Designing a minibinder against a DUF3135 domain-containing protein from Comamonadaceae

Target sequence (possibly one domain of the protein): MSAAQYRAERAQRLLEDPLLQEARQTVIQALQSEVLSLPLGERERREAAVAMLKGAEQFFRVFELVMDGYKLERAELTNAAQIQARHHAIEERMRNG

Starting binder, 80 residues: DERTYTVEVTRITDRTIEVVVRDEDGNVLRRRYGPAEPNFENLFLLIEDDYLVTIDVTVQPLGDGRYRVYIRITVVDLNQ

Folding the sequences together gives this model.
Amino acid sequence: MSAAQYRAERAQRLLEDPLLQEARQTVIQALQSEVLSLPLGERERREAAVAMLKGAEQFFRVFELVMDGYKLERAELTNAAQIQARHHAIEERMRNG
Amino acid sequence: DERTYTVEVTRITDRTIEVVVRDEDGNVLRRRYGPAEPNFENLFLLIEDDYLVTIDVTVQPLGDGRYRVYIRITVVDLNQ
């Protein structure tokens, strides 16, 4: 197993971890609820909450970026049908559809 | 003002799904990886200059390798 593959597998296990995902959703949902509950005239408070949301998401983005490189390499080598599907334009799709 | 988002769900491995959110030009706005477990709920948050867009994706396996995807989108105009 290459070092890059090992890093990607570790990132995948973190993102699949139910407790980590629960923590992520708890923080994100709390901040989102604050943004959605603010009166329309509270622009400055809303912008602060949005900045906090961006910060929280950037932390998890680190792990997702590690997977992006691995996912692309695997898809090109493992499944020609999936590679072909990536060239179609905008589409919502079920897995193995 | 009308915006279009496309959500694509792809199985990457036996244990992992990928959910990609794109704009109308095909640019990837968000990509999230998560477990391919029953009744998995994912929340995607898109923050644009004028809008807070939340995309709540639930993936429910139906058996036999098929999945049902539920998508709920909430848009808040941050300038109002």

The site lies mainly on the target's helices, from Gln12 to Lys71, and mixes charged, polar and hydrophobic side chains. All structures and binding effects described here are inferred by computation, and none has been observed experimentally. Each design is made from, and compared with, the parent sequence, meaning the best binder up to that point. Mutations always refer to the binder. The starting binder has no reliably predicted position on the target.

The first design, R15S/E24Q, removes the charges of two loop residues, neither of which has contacts that can be assigned. It underperforms in silico, and the parent sequence stays. The variant cannot be placed with confidence either, so there is no structural explanation to offer.

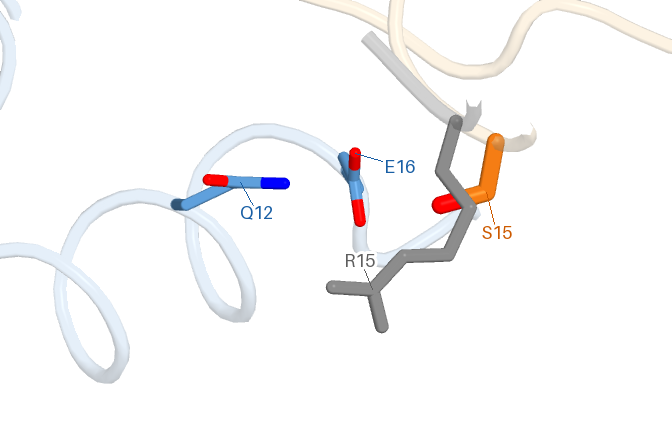
R15S near target Gln12 and Glu16, with the old side chain in gray, the new one in orange and target residues in blue, as in all the close-ups. Dashes in these pictures mark polar contacts in a single prediction; a bond that most other predictions lack is treated as absent in the text.

T13S/G34A removes a methyl group in the binder's first strand and adds one in its third, again at positions with no known contacts. The pair outperforms the start by a wide margin in silico and becomes the parent sequence. A defined complex now appears, in which Ser13 hydrogen-bonds to target Gln12 and Ala34 grazes target Leu15 and Glu16. The smaller serine may present its hydroxyl more easily, but this comparison cannot divide the credit.

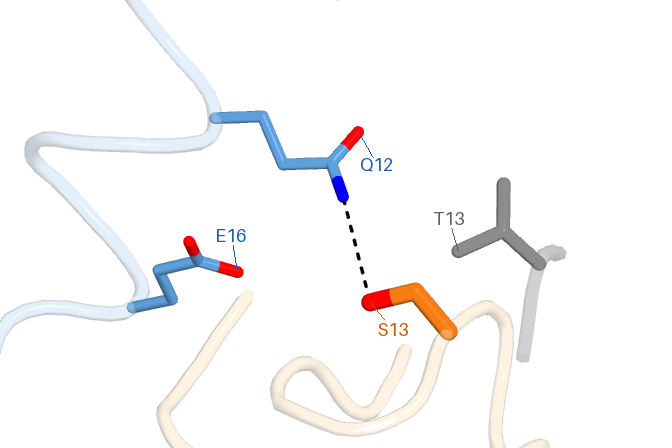
T13S with target Gln12 and Glu16.

E37L/I47V changes a loop glutamate that rests on target Pro18 and a fourth-strand isoleucine that packs against target Lys54. Together the mutations are expected to hurt badly, and they are dropped. The model no longer settles on a binding mode. Valine may be too short to pack well along the lysine, or leucine may suit an exposed loop poorly.

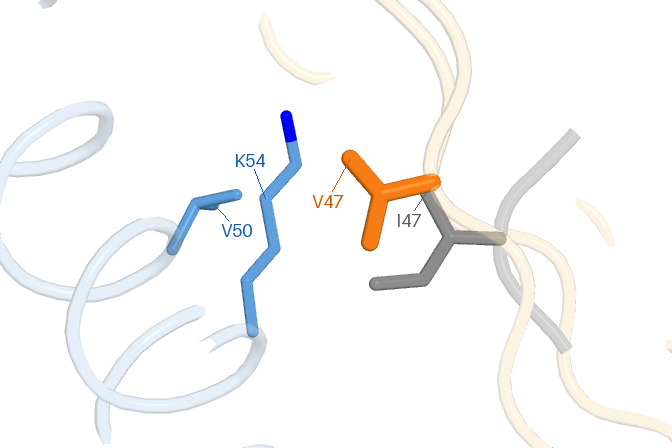
I47V with target Val50 and Lys54.

R32F replaces a third-strand arginine that forms salt bridges with target Glu57 and Glu64 and packs on the latter, but also lies close to the like charge of target Arg24. This design outperforms the parent sequence in silico and takes its place. Phe32 only brushes the glutamates, while binder Arg30 gains a salt bridge to Glu64 and binder Tyr33 a backbone hydrogen bond to target Gln21. Binder Glu37 and Leu52 lose their packing on target Pro18 and Leu53, respectively. The benefit probably comes from relieving repulsion while a neighboring arginine serves the acidic patch.

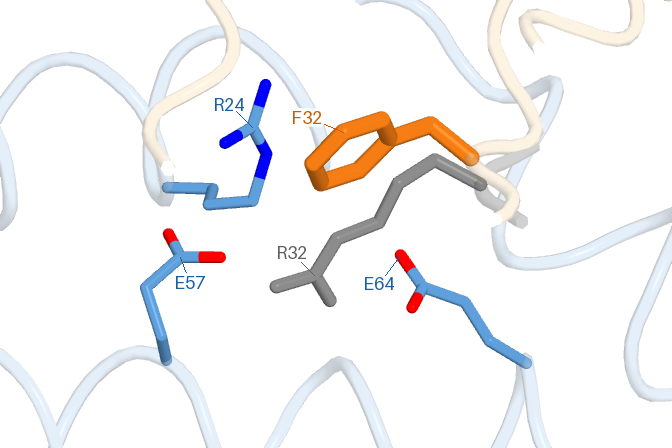
R32F with target Arg24, Glu57 and Glu64.

In the fourth strand, L43S alters a leucine that packs on target Gln25 and Gln29 and hydrogen-bonds through its backbone to target Arg24. Predicted binding is essentially unchanged, and the parent sequence is kept. Ser43 retains only the packing on Gln25, which suggests that the other contacts add little and that a small polar residue is acceptable beside these glutamines.

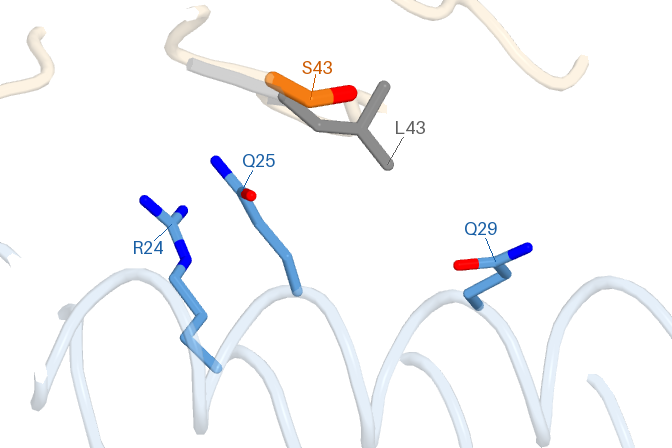
L43S with target Arg24, Gln25 and Gln29.

L78E puts an acid in the loop near the binder's C-terminus, where the leucine's backbone hydrogen-bonds to target Arg46. The design underperforms severely in silico and is set aside. No dependable placement remains. Although glutamate might seem a natural partner for arginine, target Val35, Leu36 and Val50 are also nearby, and these hydrophobic surroundings may suit leucine much better.

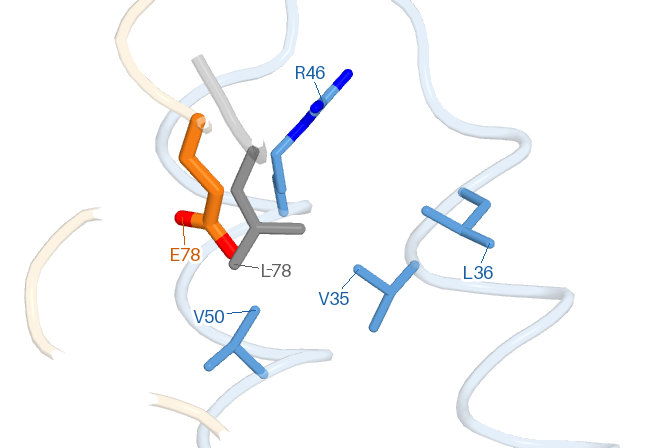
L78E laid onto the parent sequence's pose, with target Val35, Leu36, Arg46 and Val50.

L43A/I47M combines mutations at the leucine beside target Arg24, Gln25 and Gln29 and the isoleucine on target Lys54. It is expected to hurt binding and is not kept. The binder shifts: Ala43 scarcely reaches Gln25, Met47 packs on target Leu53 and Lys54, and binder Leu78 loses its backbone bond to target Arg46. Since serine is tolerated at 43, the flexible methionine is a plausible cause, though it is not tested alone.

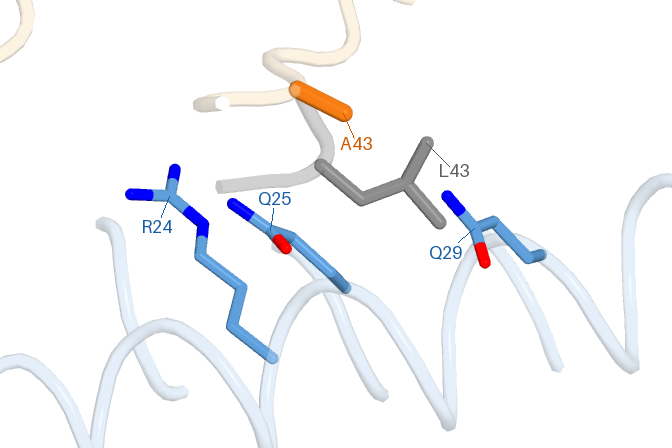
L43A with target Arg24, Gln25 and Gln29.

Next comes L45D/L52M. Binder Leu45, in the fourth strand, packs on target Ile28, Gln32 and Leu53, while Leu52, in the fifth, lightly touches target Gln32, Leu36 and Leu53. The design falls far short of the parent sequence in silico and is discarded. Its position on the target becomes uncertain. Burying aspartate against a hydrophobic patch is the likelier problem, although the methionine may contribute.

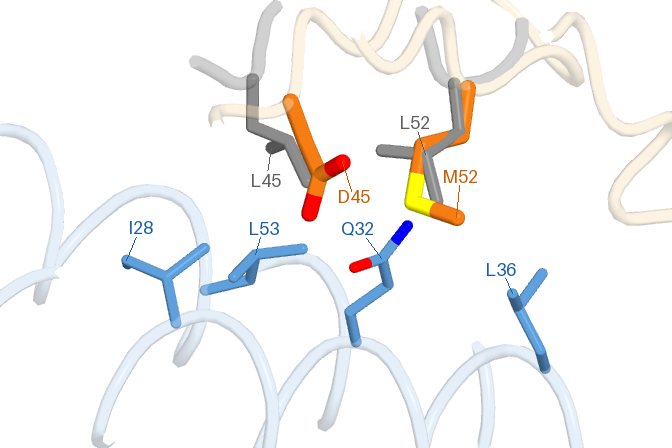
L45D/L52M laid onto the parent sequence's pose, with target Ile28, Gln32, Leu36 and Leu53.

P35V replaces a third-strand proline that sits against target Glu16, Pro18 and Gln21. This mutation is expected to hurt considerably, so proline stays. Val35 packs on the same residues, and binder Thr16 loses its packing on target Glu16. So small a change in contacts hardly explains the result; proline's restraint of the backbone may be what matters.

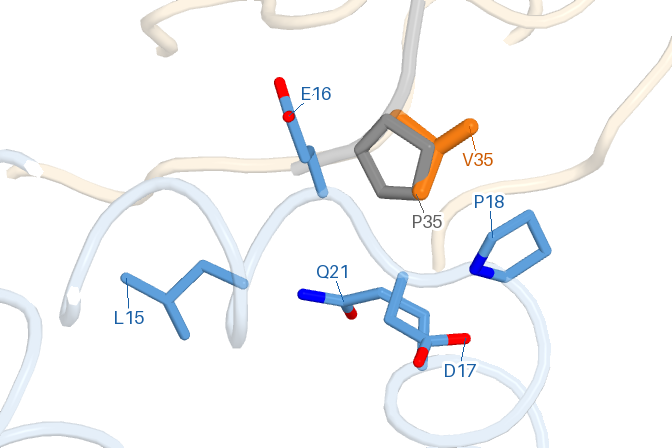
P35V with the old binder laid onto the new pose, showing target Leu15, Glu16, Asp17, Pro18 and Gln21.

Y33R changes a tyrosine in the same strand that packs on target Leu15, Glu64 and Met67, hydrogen-bonds to target Asp68, and bonds through its backbone to target Gln21. In silico the design underperforms heavily, and it goes no further. The complex is no longer predicted with confidence. Arginine could complement the nearby acids, but it presumably cannot replace a ring that covers hydrophobic surface while holding a hydroxyl toward Asp68.

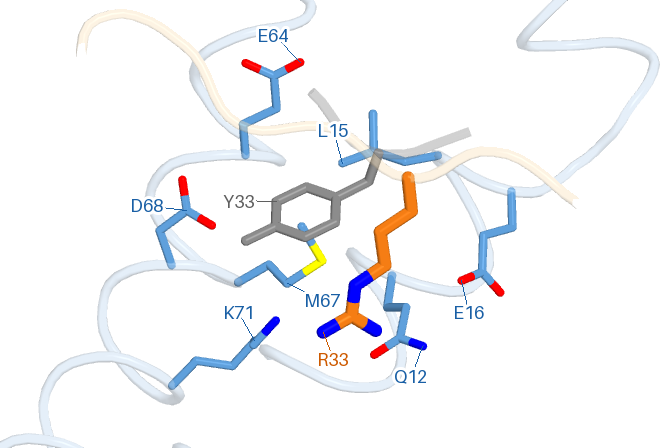
Y33R with target Gln12, Leu15, Glu16, Glu64, Met67, Asp68 and Lys71.

R30E/I47M reverses the charge of a third-strand arginine that pairs with target Glu57 and Glu64 and lies against the like-charged target Arg61. It also changes the isoleucine on target Lys54. A large loss of binding is expected, and the parent sequence stands. The variant has no clear docking position. Because the earlier Met47 design still docks, suspicion falls mainly on Glu30, which would face acids where arginine made salt bridges.

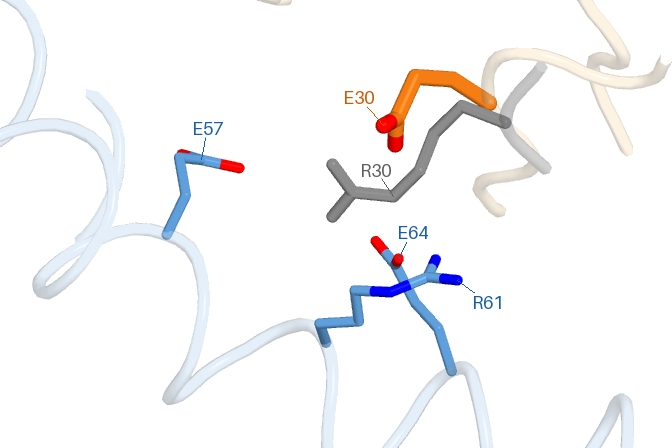
R30E laid onto the parent sequence's pose, with target Glu57, Arg61 and Glu64.

F44R replaces a fourth-strand phenylalanine that makes only glancing contact with target Arg24. It underperforms by a long way in silico and is not adopted. The model cannot place this binder reliably. The new charge may repel Arg24, or the ring may be needed to support the binder's own fold.

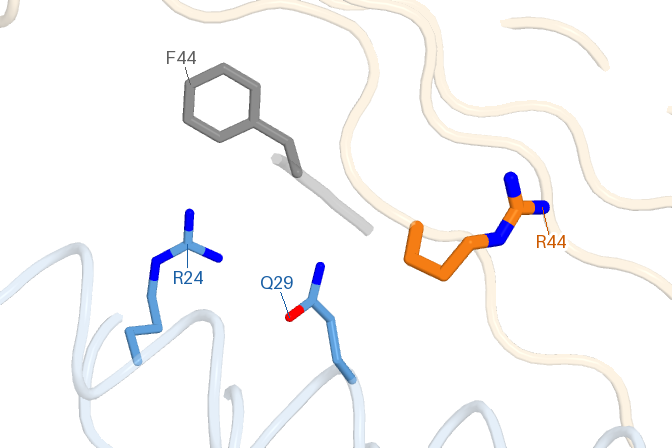
F44R laid onto the parent sequence's pose, with target Arg24 and Gln29.

In the second strand, T16A trims a threonine that both packs on and hydrogen-bonds to target Gln12 and Glu16. The mutation is expected to hurt greatly and is left behind. Ala16 keeps the packing, and binder Glu37 regains contact with target Pro18, but the hydrogen bonds are gone. This points to the hydroxyl as an important part of the interface.

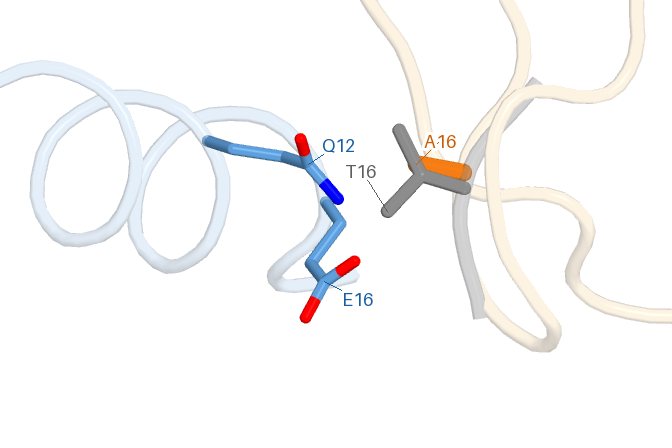
T16A with target Gln12 and Glu16.

T16N/Y33W changes that same threonine along with the tyrosine that contacts target Leu15, Gln21, Glu64, Met67 and Asp68. The design strongly underperforms in silico, and neither mutation is retained. No convincing complex forms in the model. Asparagine is still polar and tryptophan still aromatic, so exact shape and hydrogen-bond geometry may matter at one or both positions.

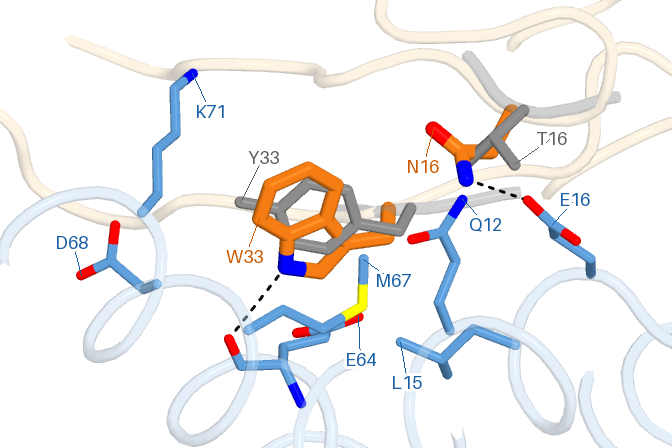
T16N/Y33W with target Gln12, Leu15, Glu16, Glu64, Met67, Asp68 and Lys71.

R31G/L78G removes the side chains of a third-strand arginine near the like charge of target Lys71 and the loop leucine whose backbone bonds to target Arg46. This pair is expected to hurt severely and is dropped. The binding mode becomes undefined. Any relief of repulsion may be outweighed by glycine loosening the strand or the loop, or by the loss of leucine's hydrophobic bulk.

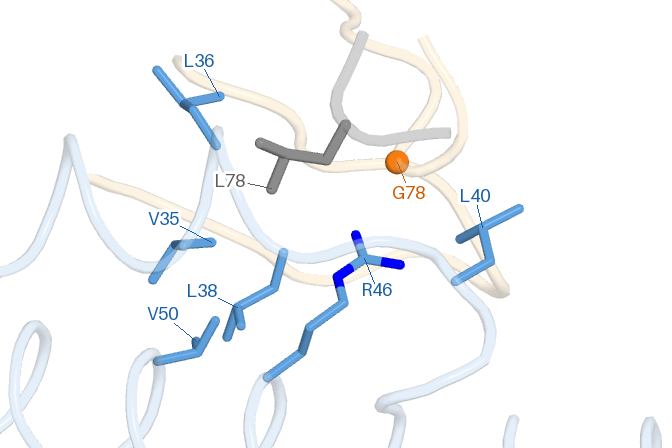
L78G with target Val35, Leu36, Leu38, Leu40, Arg46 and Val50.

T54Q lengthens a fifth-strand residue that hydrogen-bonds to target Gln32. The design performs about as well as the parent sequence in silico and does not replace it. The binder shifts, yet its Gln54 makes a hydrogen bond to the same partner, suggesting that this position accepts polar side chains of different lengths.

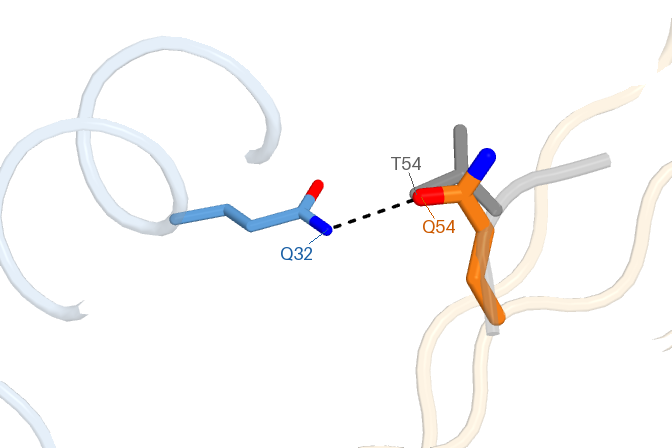
T54Q with target Gln32.

A34G restores the starting glycine in the third strand, where alanine lightly touches target Leu15, Glu16 and Gln21. It outperforms in silico and becomes the parent sequence. Gly34 skims the same residues, so the contacts do not explain the gain; glycine may let the strand sit more comfortably against the helix. In hindsight, T13S probably drove the improvement from T13S/G34A, although the background now also includes Phe32.

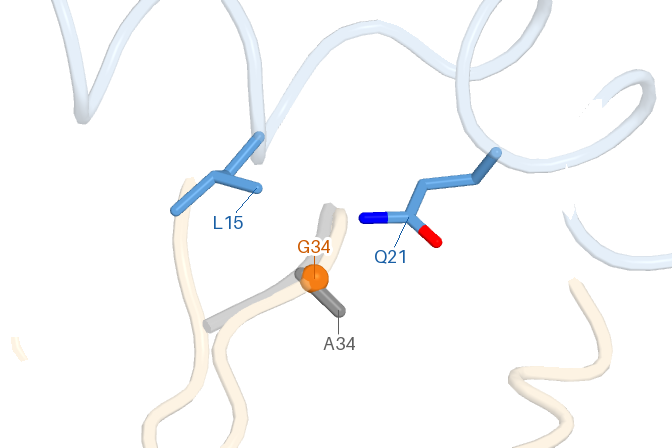
A34G with the old binder laid onto the new pose, showing target Leu15 and Gln21.

Q60E/Y70D introduces acids in the fifth and sixth strands, at positions with no persistent target contact. It is expected to make little difference and is not carried forward. The new residues also stay clear of the target, which likely explains the tolerance.

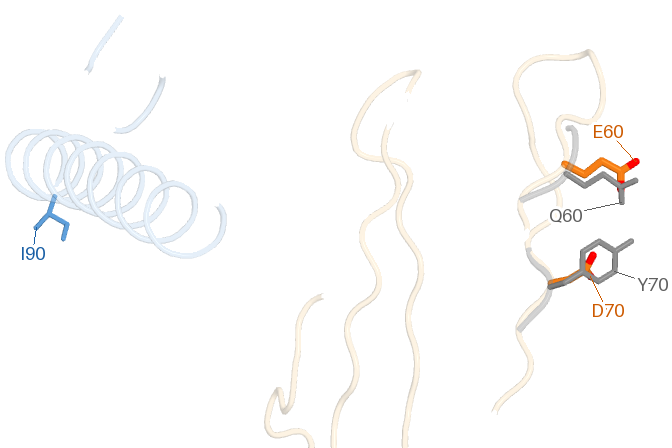
Q60E/Y70D with target Ile90.

F40I/I71T changes a loop phenylalanine that packs on target Pro18, Gln21 and Glu22, and a sixth-strand isoleucine that grazes target Ile90 and Glu92. The result is roughly level in silico, so the parent sequence remains. Ile40 packs only on Pro18, and Thr71 has no lasting contact. Binder Ser13 and Tyr33 lose their hydrogen bonds to target Gln12 and Gln21, respectively. Meanwhile binder Asn42 packs on Gln21, and binder Leu43 bonds to it through the backbone and packs on target Ile28. These gains and losses appear to cancel.

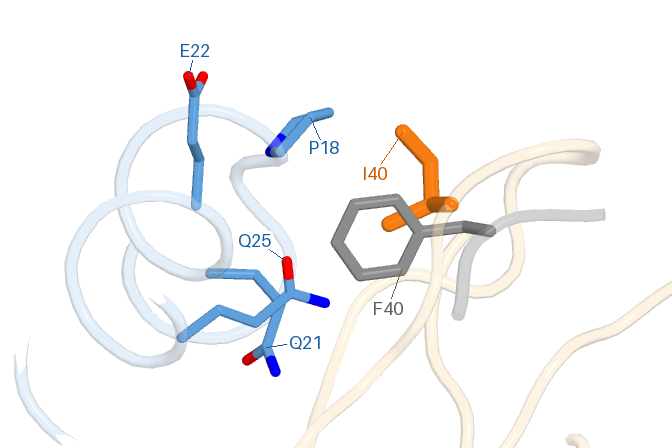
F40I with target Pro18, Gln21, Glu22 and Gln25.

The best design overall is T13S/R32F, with position 34 back at glycine. It far outperforms the starting binder in silico and has a confidently predicted interface.

Final sequence: DERTYTVEVTRISDRTIEVVVRDEDGNVLRRFYGPAEPNFENLFLLIEDDYLVTIDVTVQPLGDGRYRVYIRITVVDLNQ

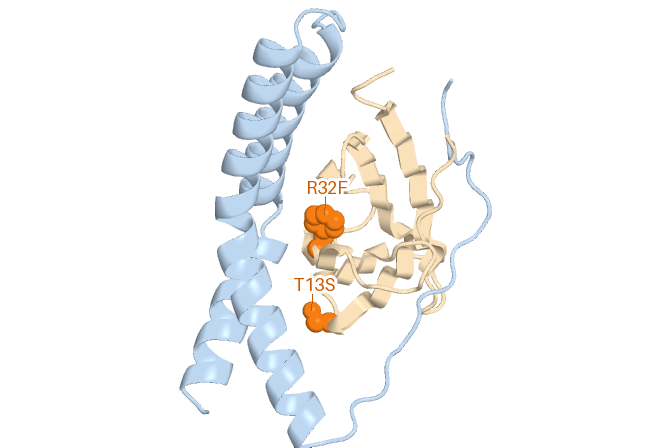
The final complex, with the target in pale blue, the binder in pale orange and the side chains that differ from the start as orange spheres.

For this target, the predictions favor small hydroxyl-bearing residues, Ser13 and Thr16, facing target Gln12 and Glu16. Along the binder's third strand they favor Arg30 for target Glu57 and Glu64, uncharged Phe32 near target Arg24, and Tyr33 spanning target Leu15, Met67 and Asp68, followed by Gly34 and Pro35. Hydrophobic Leu45 and Ile47 cover target Ile28, Val50, Leu53 and Lys54, though the evidence for them comes from paired mutations. Phe44 and Leu78 are also worth keeping despite their sparse side-chain contacts. Binder positions 40, 43, 54, 60, 70 and 71 look more forgiving, with 54 tested only as a hydrogen-bonding partner for target Gln32. The predictions argue against positive charge near target Arg24, an acid facing target Glu57 and Glu64, charges on the hydrophobic patches, and removal of the hydroxyl from binder Thr16.